Designing a minibinder against Paracoccus MoxZ

The target is the protein MoxZ from Paracoccus.

Target sequence: MAPADAAPDWLEVEDPRTPEAFLAGASGLPAAQLAPSLATLTAHYRESPRMIANRVLQLWREYPDVSLDRMMADLVPPADAPQQSLGPVAQQYRVLRDRGADHAEALAGARGGAGR

Starting binder sequence: MKSADLYKKEALPVIKYLRKEFKKGKNPKELLKALMELEKKEKSKITDPKEKNFLQFAWKEVQYYLKEYEKNGDDDIEEIESFIETWEETVDQ

All structures here are computed rather than measured, so every effect on binding should be read as a prediction.

1. The first step puts arginine in place of Lys43, a residue in the binder's second helix with no lasting target contact. In simulations of the complex, the variant binds about as favorably as the parent sequence, here the starting design, which is kept. Arginine makes no stable contact either, and exchanging positive side chains outside the interface probably changes little that the target encounters.

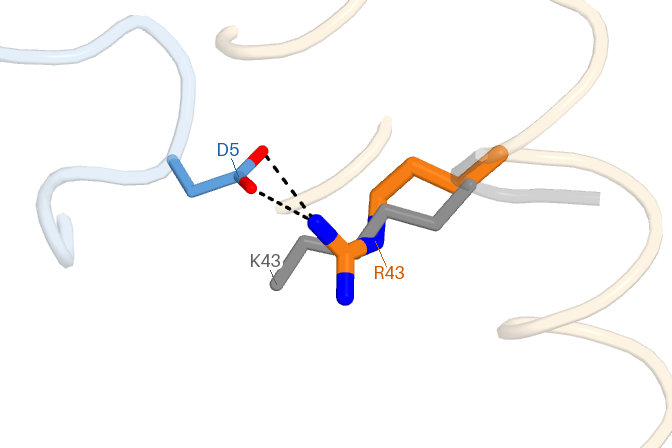
Arginine in place of binder Lys43 near target Asp5, with the old side chain gray, the new one orange and target residues blue. Each close-up shows one of several predicted models, with close polar atoms joined by dashes; the text counts only contacts that most of the models share.

2. Next comes threonine in place of Tyr64, whose ring, on the binder's third helix, lies against target Trp10, Glu12, Val13 and Met51. Introduced into the parent sequence, it produces a large predicted gain in binding, and the variant becomes the new parent. Thr64 hydrogen-bonds to target Trp10 and packs against Trp10, Arg50 and Met51. Binder Tyr65 leaves target Met51, but other links form: a backbone hydrogen bond from binder Ala4 to target Gln91, a salt bridge from binder Lys67 to target Glu14, and a hydrogen bond from binder Glu68 to target Ser48. The smaller side chain probably lets the helix seat more closely while placing a hydroxyl where the tryptophan can use it.

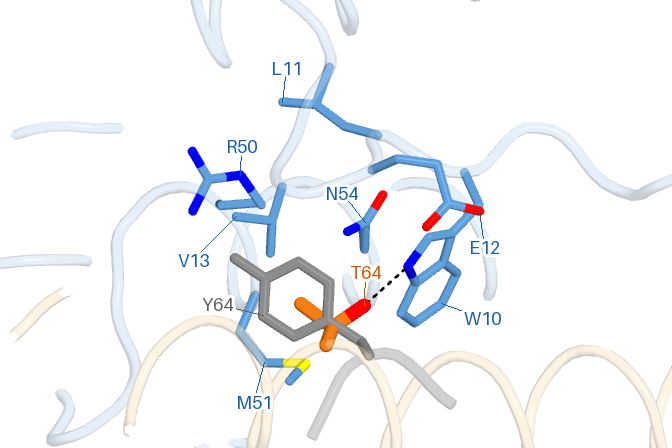
Threonine in place of binder Tyr64, with target Trp10, Glu12, Val13, Arg50 and Met51.

3. This step places arginine at Ala4, in the binder's first helix. The alanine rests against target Arg94 and Val95 and makes backbone hydrogen bonds with Gln91 and Asp98. Against the parent sequence, the variant loses heavily on predicted affinity and is dropped. No reliable bound arrangement emerges. A backbone this close to the target probably leaves too little room for a long side chain.

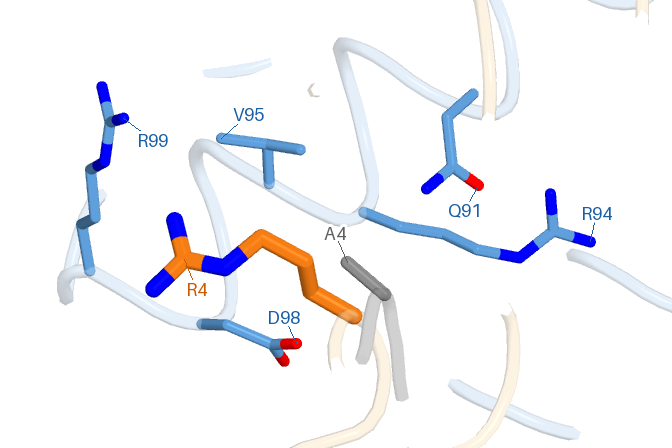
Arginine in place of binder Ala4, with target Gln91, Arg94, Val95 and Asp98.

4. Now consider valine in place of Phe57, which reaches from the binder's third helix to target Pro8, Trp10 and Gln58. In the modeled complex, the variant binds about as favorably as the parent sequence, so phenylalanine stays. Valine keeps the contacts with Pro8 and Gln58 but lets go of Trp10. A smaller nonpolar group apparently suffices here.

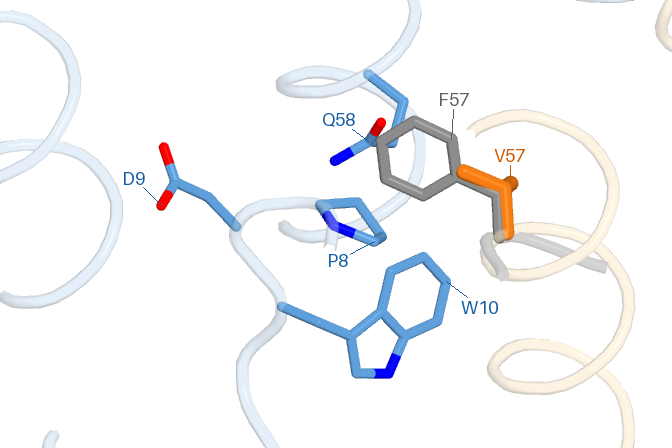
Valine in place of binder Phe57, with target Pro8, Trp10 and Gln58.

5. The substitution here is arginine in place of Pro49, early in the binder's third helix and without any persistent target contact. It produces essentially no net change in predicted binding and is not adopted. The arginine only grazes target Pro3, probably too lightly to matter.

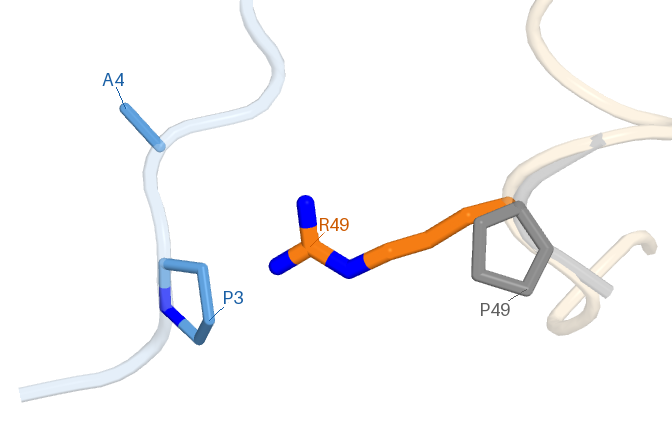
Arginine in place of binder Pro49, with target Pro3 and Ala4.

6. This step tries aspartate in place of binder Ala4, the residue tucked against target Arg94 and Val95 with its backbone bonded to Gln91 and Asp98. The variant loses to the parent sequence by a wide margin in predicted affinity, and alanine remains. The complex cannot be modeled with confidence. Since both charges fare badly here, the likely problem is fitting a larger, charged group into a tight space.

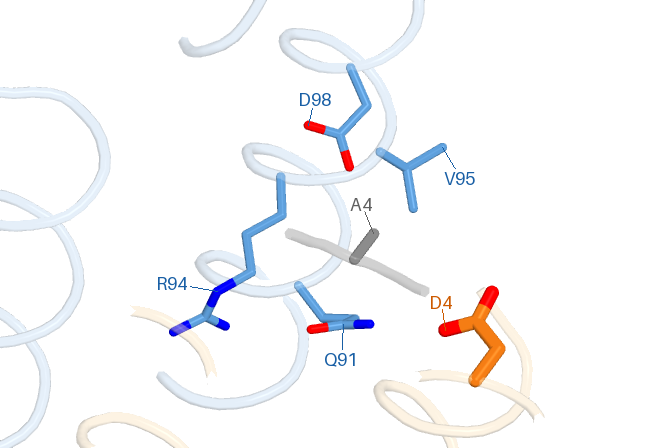
Aspartate in place of binder Ala4, laid onto the parent's pose, with target Gln91, Arg94, Val95 and Asp98.

7. Phenylalanine in place of Tyr7 removes the hydroxyl from a ring in the binder's first helix that leans on target Gln91. In simulations, the variant binds about as favorably as the parent sequence, which stands. The new ring touches target Arg94 as well as Gln91, and binder Glu61 adds packing against target Arg55. The hydroxyl seems dispensable, and the extra contacts bring no evident benefit.

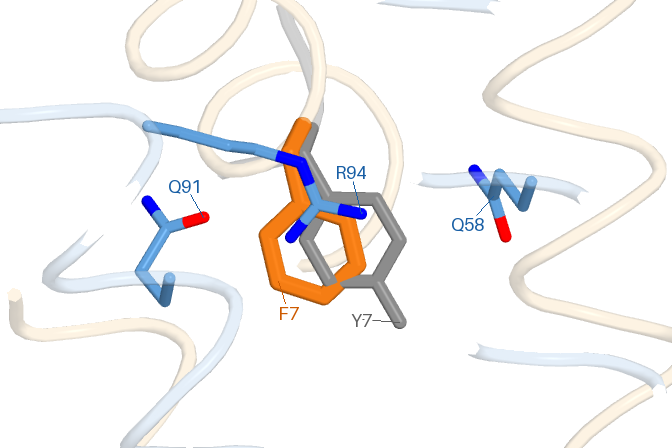
Phenylalanine in place of binder Tyr7, with target Gln58, Gln91 and Arg94.

8. Glutamate in place of Lys71 reverses a positive charge on the binder's third helix that lies near the equally positive target Arg50. The substitution produces no appreciable change in computed binding and is set aside. Glu71 just brushes target Val13 and Arg50 and forms no salt bridge. The original repulsion is probably weak, as is common where water screens the charges.

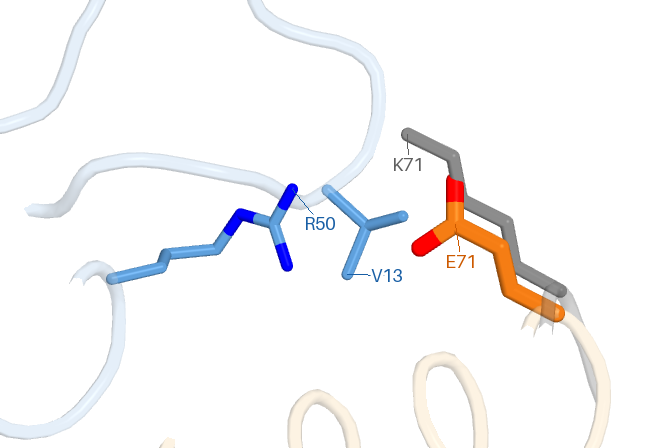
Glutamate in place of binder Lys71, with target Val13 and Arg50.

9. Near the binder's amino terminus comes phenylalanine in place of Lys2, a loop residue that lies along target Asp98 and hydrogen-bonds to its backbone. Against the parent sequence, the variant loses badly on predicted affinity and is discarded. The ring spreads over target Gln91, Arg94, Val95 and Asp98, and the binder shifts. Binder Tyr65 regains target Met51, but the hydrogen bond at position 2 disappears, along with the backbone bonds from binder Ser3 to target Asp98 and from binder Ala4 to target Gln91. Ala4 also leaves target Arg94. The ring appears to gain its contacts by displacing a more valuable arrangement.

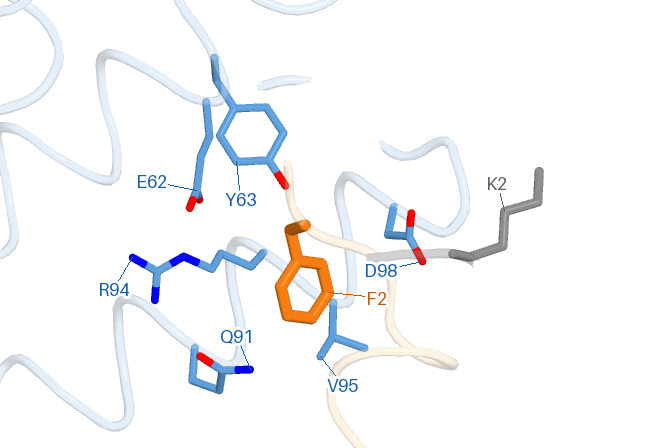
Phenylalanine in place of binder Lys2, with target Gln91, Arg94, Val95 and Asp98.

10. The next substitution is valine in place of Asp5, which sits in the binder's first helix and makes only glancing contact with target Asp98. The variant is predicted to bind far less favorably than the parent sequence and is not kept. It has no trustworthy bound model, and the old contact does not explain the loss. One possibility is local structure, since aspartate suits the first turn of a helix better than branched valine does.

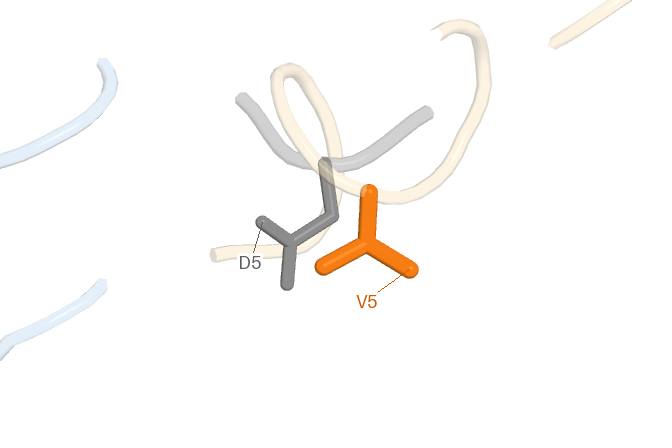
Valine in place of binder Asp5, laid onto the parent's pose, with no target residue close enough to be drawn.

11. We turn to methionine in place of Glu68, on the binder's third helix. The glutamate hydrogen-bonds to target Ser48 and forms a salt bridge with Arg50. Introduced into the parent sequence, methionine produces a large loss in predicted binding, so glutamate stays. The binder's placement becomes uncertain, plausibly because a nonpolar side chain cannot replace either polar interaction.

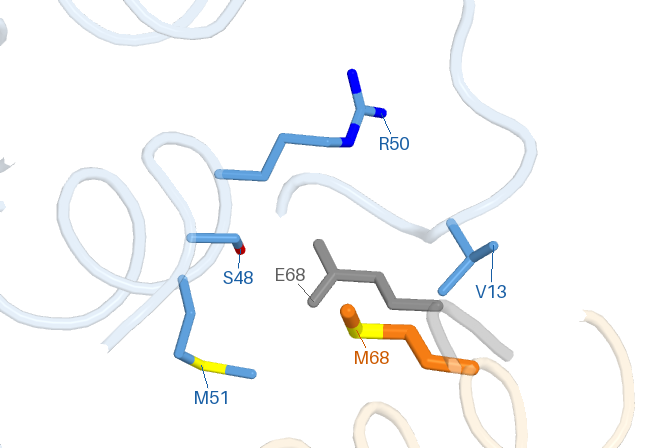
Methionine in place of binder Glu68, with target Val13, Ser48, Arg50 and Met51.

12. Aspartate in place of Glu61 shortens an acid on the binder's third helix that packs against target Trp10 and pairs with Arg55. The variant wins on predicted affinity and becomes the parent sequence. Asp61 keeps both interactions. Binder Glu68 now also packs against target Arg50, while at target Pro88, binder Glu89 gains packing, Gln93 gains a hydrogen bond to the backbone and Thr90 loses contact. The salt bridge from binder Lys67 to target Glu14 is lost. The shorter acid may hold the same charge pair with less flexibility, though the contacts do not settle the cause.

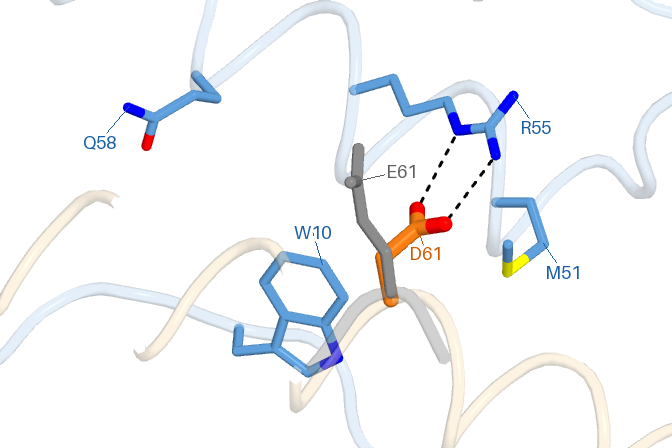
Aspartate in place of binder Glu61, with target Trp10, Met51, Arg55 and Gln58.

13. This step puts tyrosine in place of binder Glu68, which hydrogen-bonds to target Ser48 and both packs and pairs with Arg50. In simulations, the variant binds much less favorably than the parent sequence and is dropped. The ring lies against target Val13 instead. Binder Thr64 and Lys71 no longer sit next to target Arg50, and binder Gln93 loses its bond to the backbone of target Pro88. Nonpolar contact seems a poor exchange for the acid's interactions.

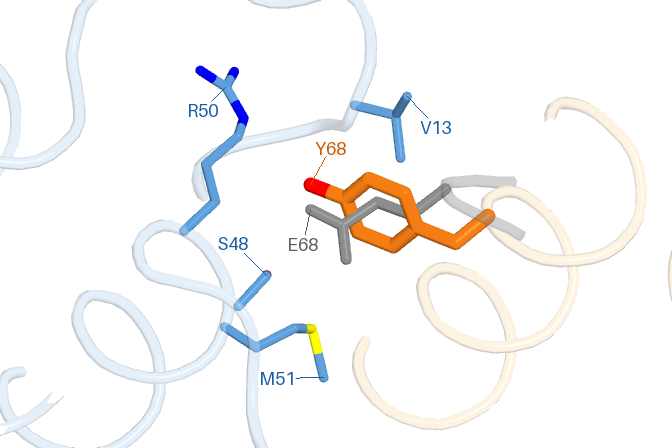
Tyrosine in place of binder Glu68, with target Val13, Ser48, Arg50 and Met51.

14. Glutamine in place of binder Glu68 keeps the shape of the side chain that engages target Ser48 and Arg50 but removes its charge. The substitution produces a steep loss in predicted binding, and the parent sequence stands. No dependable binding geometry is found. Glutamine can still form hydrogen bonds, so this result, with those for methionine and tyrosine, suggests that the negative charge is what matters.

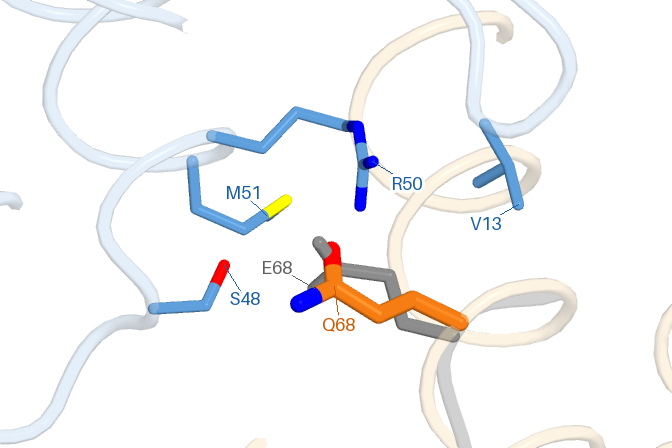
Glutamine in place of binder Glu68, laid onto the parent's pose, with target Val13, Ser48, Arg50 and Met51.

15. Two binder substitutions come together here: serine in place of Met1, which has no regular target contact, and valine in place of Glu89, which touches target Pro88 from the fourth helix. Against the parent sequence, the variant wins on predicted affinity, and both substitutions are carried forward. Neither new residue keeps contact with the target. Binder Thr90 leaves target Gly87, and binder Gln93 loses its hydrogen bond to the backbone of target Pro88. These changes do not account for the gain, and neither substitution can be credited alone.

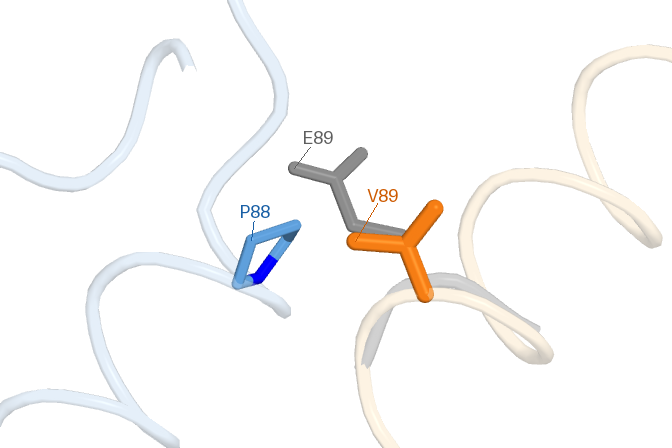
Valine in place of binder Glu89, with target Pro88.

16. Next is phenylalanine in place of Ser3, which opens the binder's first helix and makes a backbone hydrogen bond with target Asp98. The variant is predicted to bind far less favorably than the parent sequence, so serine remains. The modeling yields no convincing complex. Although the bond uses the backbone, a bulky ring may prevent the necessary close approach, and serine may also help to cap the helix.

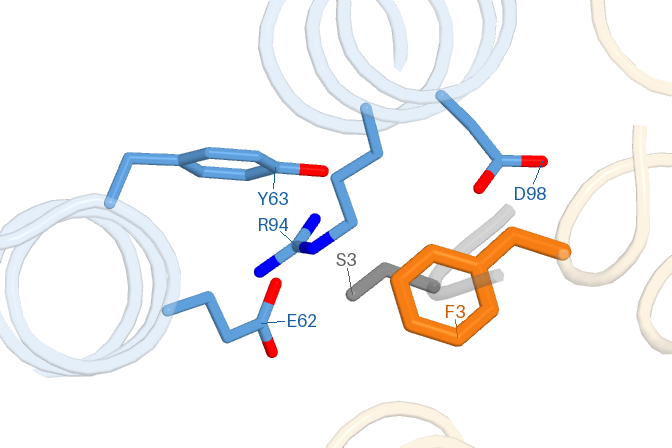
Phenylalanine in place of binder Ser3, with target Glu62, Tyr63, Arg94 and Asp98.

17. This step tries histidine in place of binder Tyr7, which in the current parent sequence rests on target Gln91 and Arg94. It produces about no net change in predicted binding and is not adopted. His7 hydrogen-bonds to target Glu62 and Arg94 and still packs against Arg94, but it leaves Gln91, and binder Gln56 leaves target Pro8. The new bonds may merely offset the lost packing and the cost of shedding water.

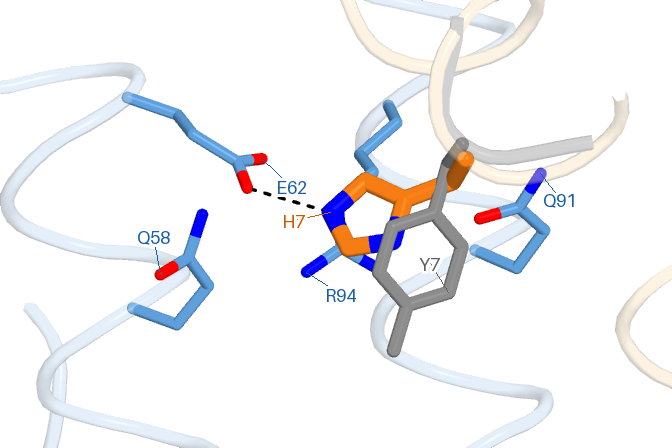
Histidine in place of binder Tyr7, with target Gln58, Glu62, Gln91 and Arg94.

18. Tyrosine in place of binder Phe57 adds a hydroxyl to a ring that now sits against target Trp10, Arg55 and Gln58. Against the parent sequence, the variant loses heavily on predicted affinity and is discarded. Tyr57 keeps Trp10 and Gln58 but trades Arg55 for Pro8. Binder Thr64 gains packing against target Trp10, while binder Gln93 loses its contact with target Gln91 and its bond to the backbone of Gln92. Since valine is tolerated in an earlier parent, the site probably accepts a smaller nonpolar group more readily than a longer one with a polar tip.

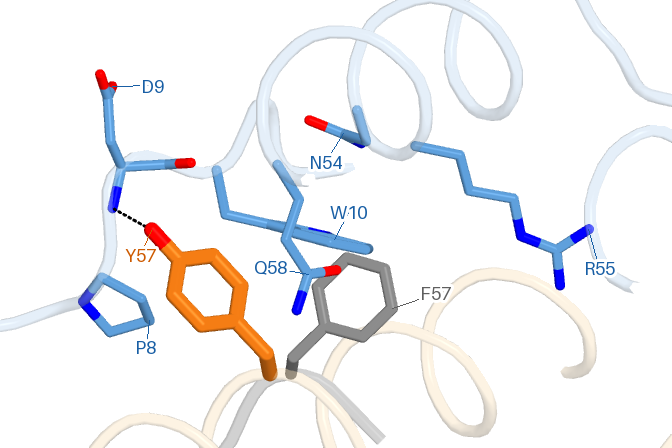
Tyrosine in place of binder Phe57, with target Pro8, Trp10, Arg55 and Gln58.

The best design overall comes from step 15 and carries Ser1, Asp61, Thr64 and Val89. It is predicted to bind far better than the starting design, with a confidently modeled interface.

Final binder sequence: SKSADLYKKEALPVIKYLRKEFKKGKNPKELLKALMELEKKEKSKITDPKEKNFLQFAWKDVQTYLKEYEKNGDDDIEEIESFIETWEVTVDQ

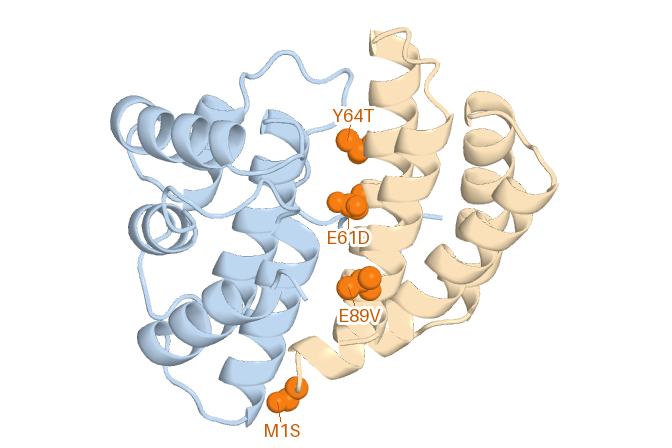
The whole final complex, with the target pale blue, the binder pale orange and the side chains that differ from the start as orange spheres.

The predictions favor a binder that holds this target in two main places. Along the binder's third helix, they favor threonine over tyrosine at position 64, hydrogen-bonded to target Trp10 and packed against Arg50 and Met51. They favor a short acid at 61 facing target Arg55, and glutamate at 68 facing target Ser48 and Arg50. Position 57 suits a nonpolar side chain, either phenylalanine or valine. Binder Lys60 also pairs with target Glu12, although no step tests it.

At the binder's amino terminus, the predictions favor a close fit to the target helix bearing Gln91, Arg94, Val95 and Asp98. That means keeping binder Lys2, small residues at 3 and 4 whose backbones can hydrogen-bond to the target, and Asp5, whose role is unclear. Position 7 accepts tyrosine, phenylalanine or histidine, and the substitutions tried at 43, 49 and 71 make little difference. The changes to avoid, by these predictions, are a bulky ring at 2 or 3, a larger charged group at 4, valine at 5, tyrosine at 57 and loss of the negative charge at 68.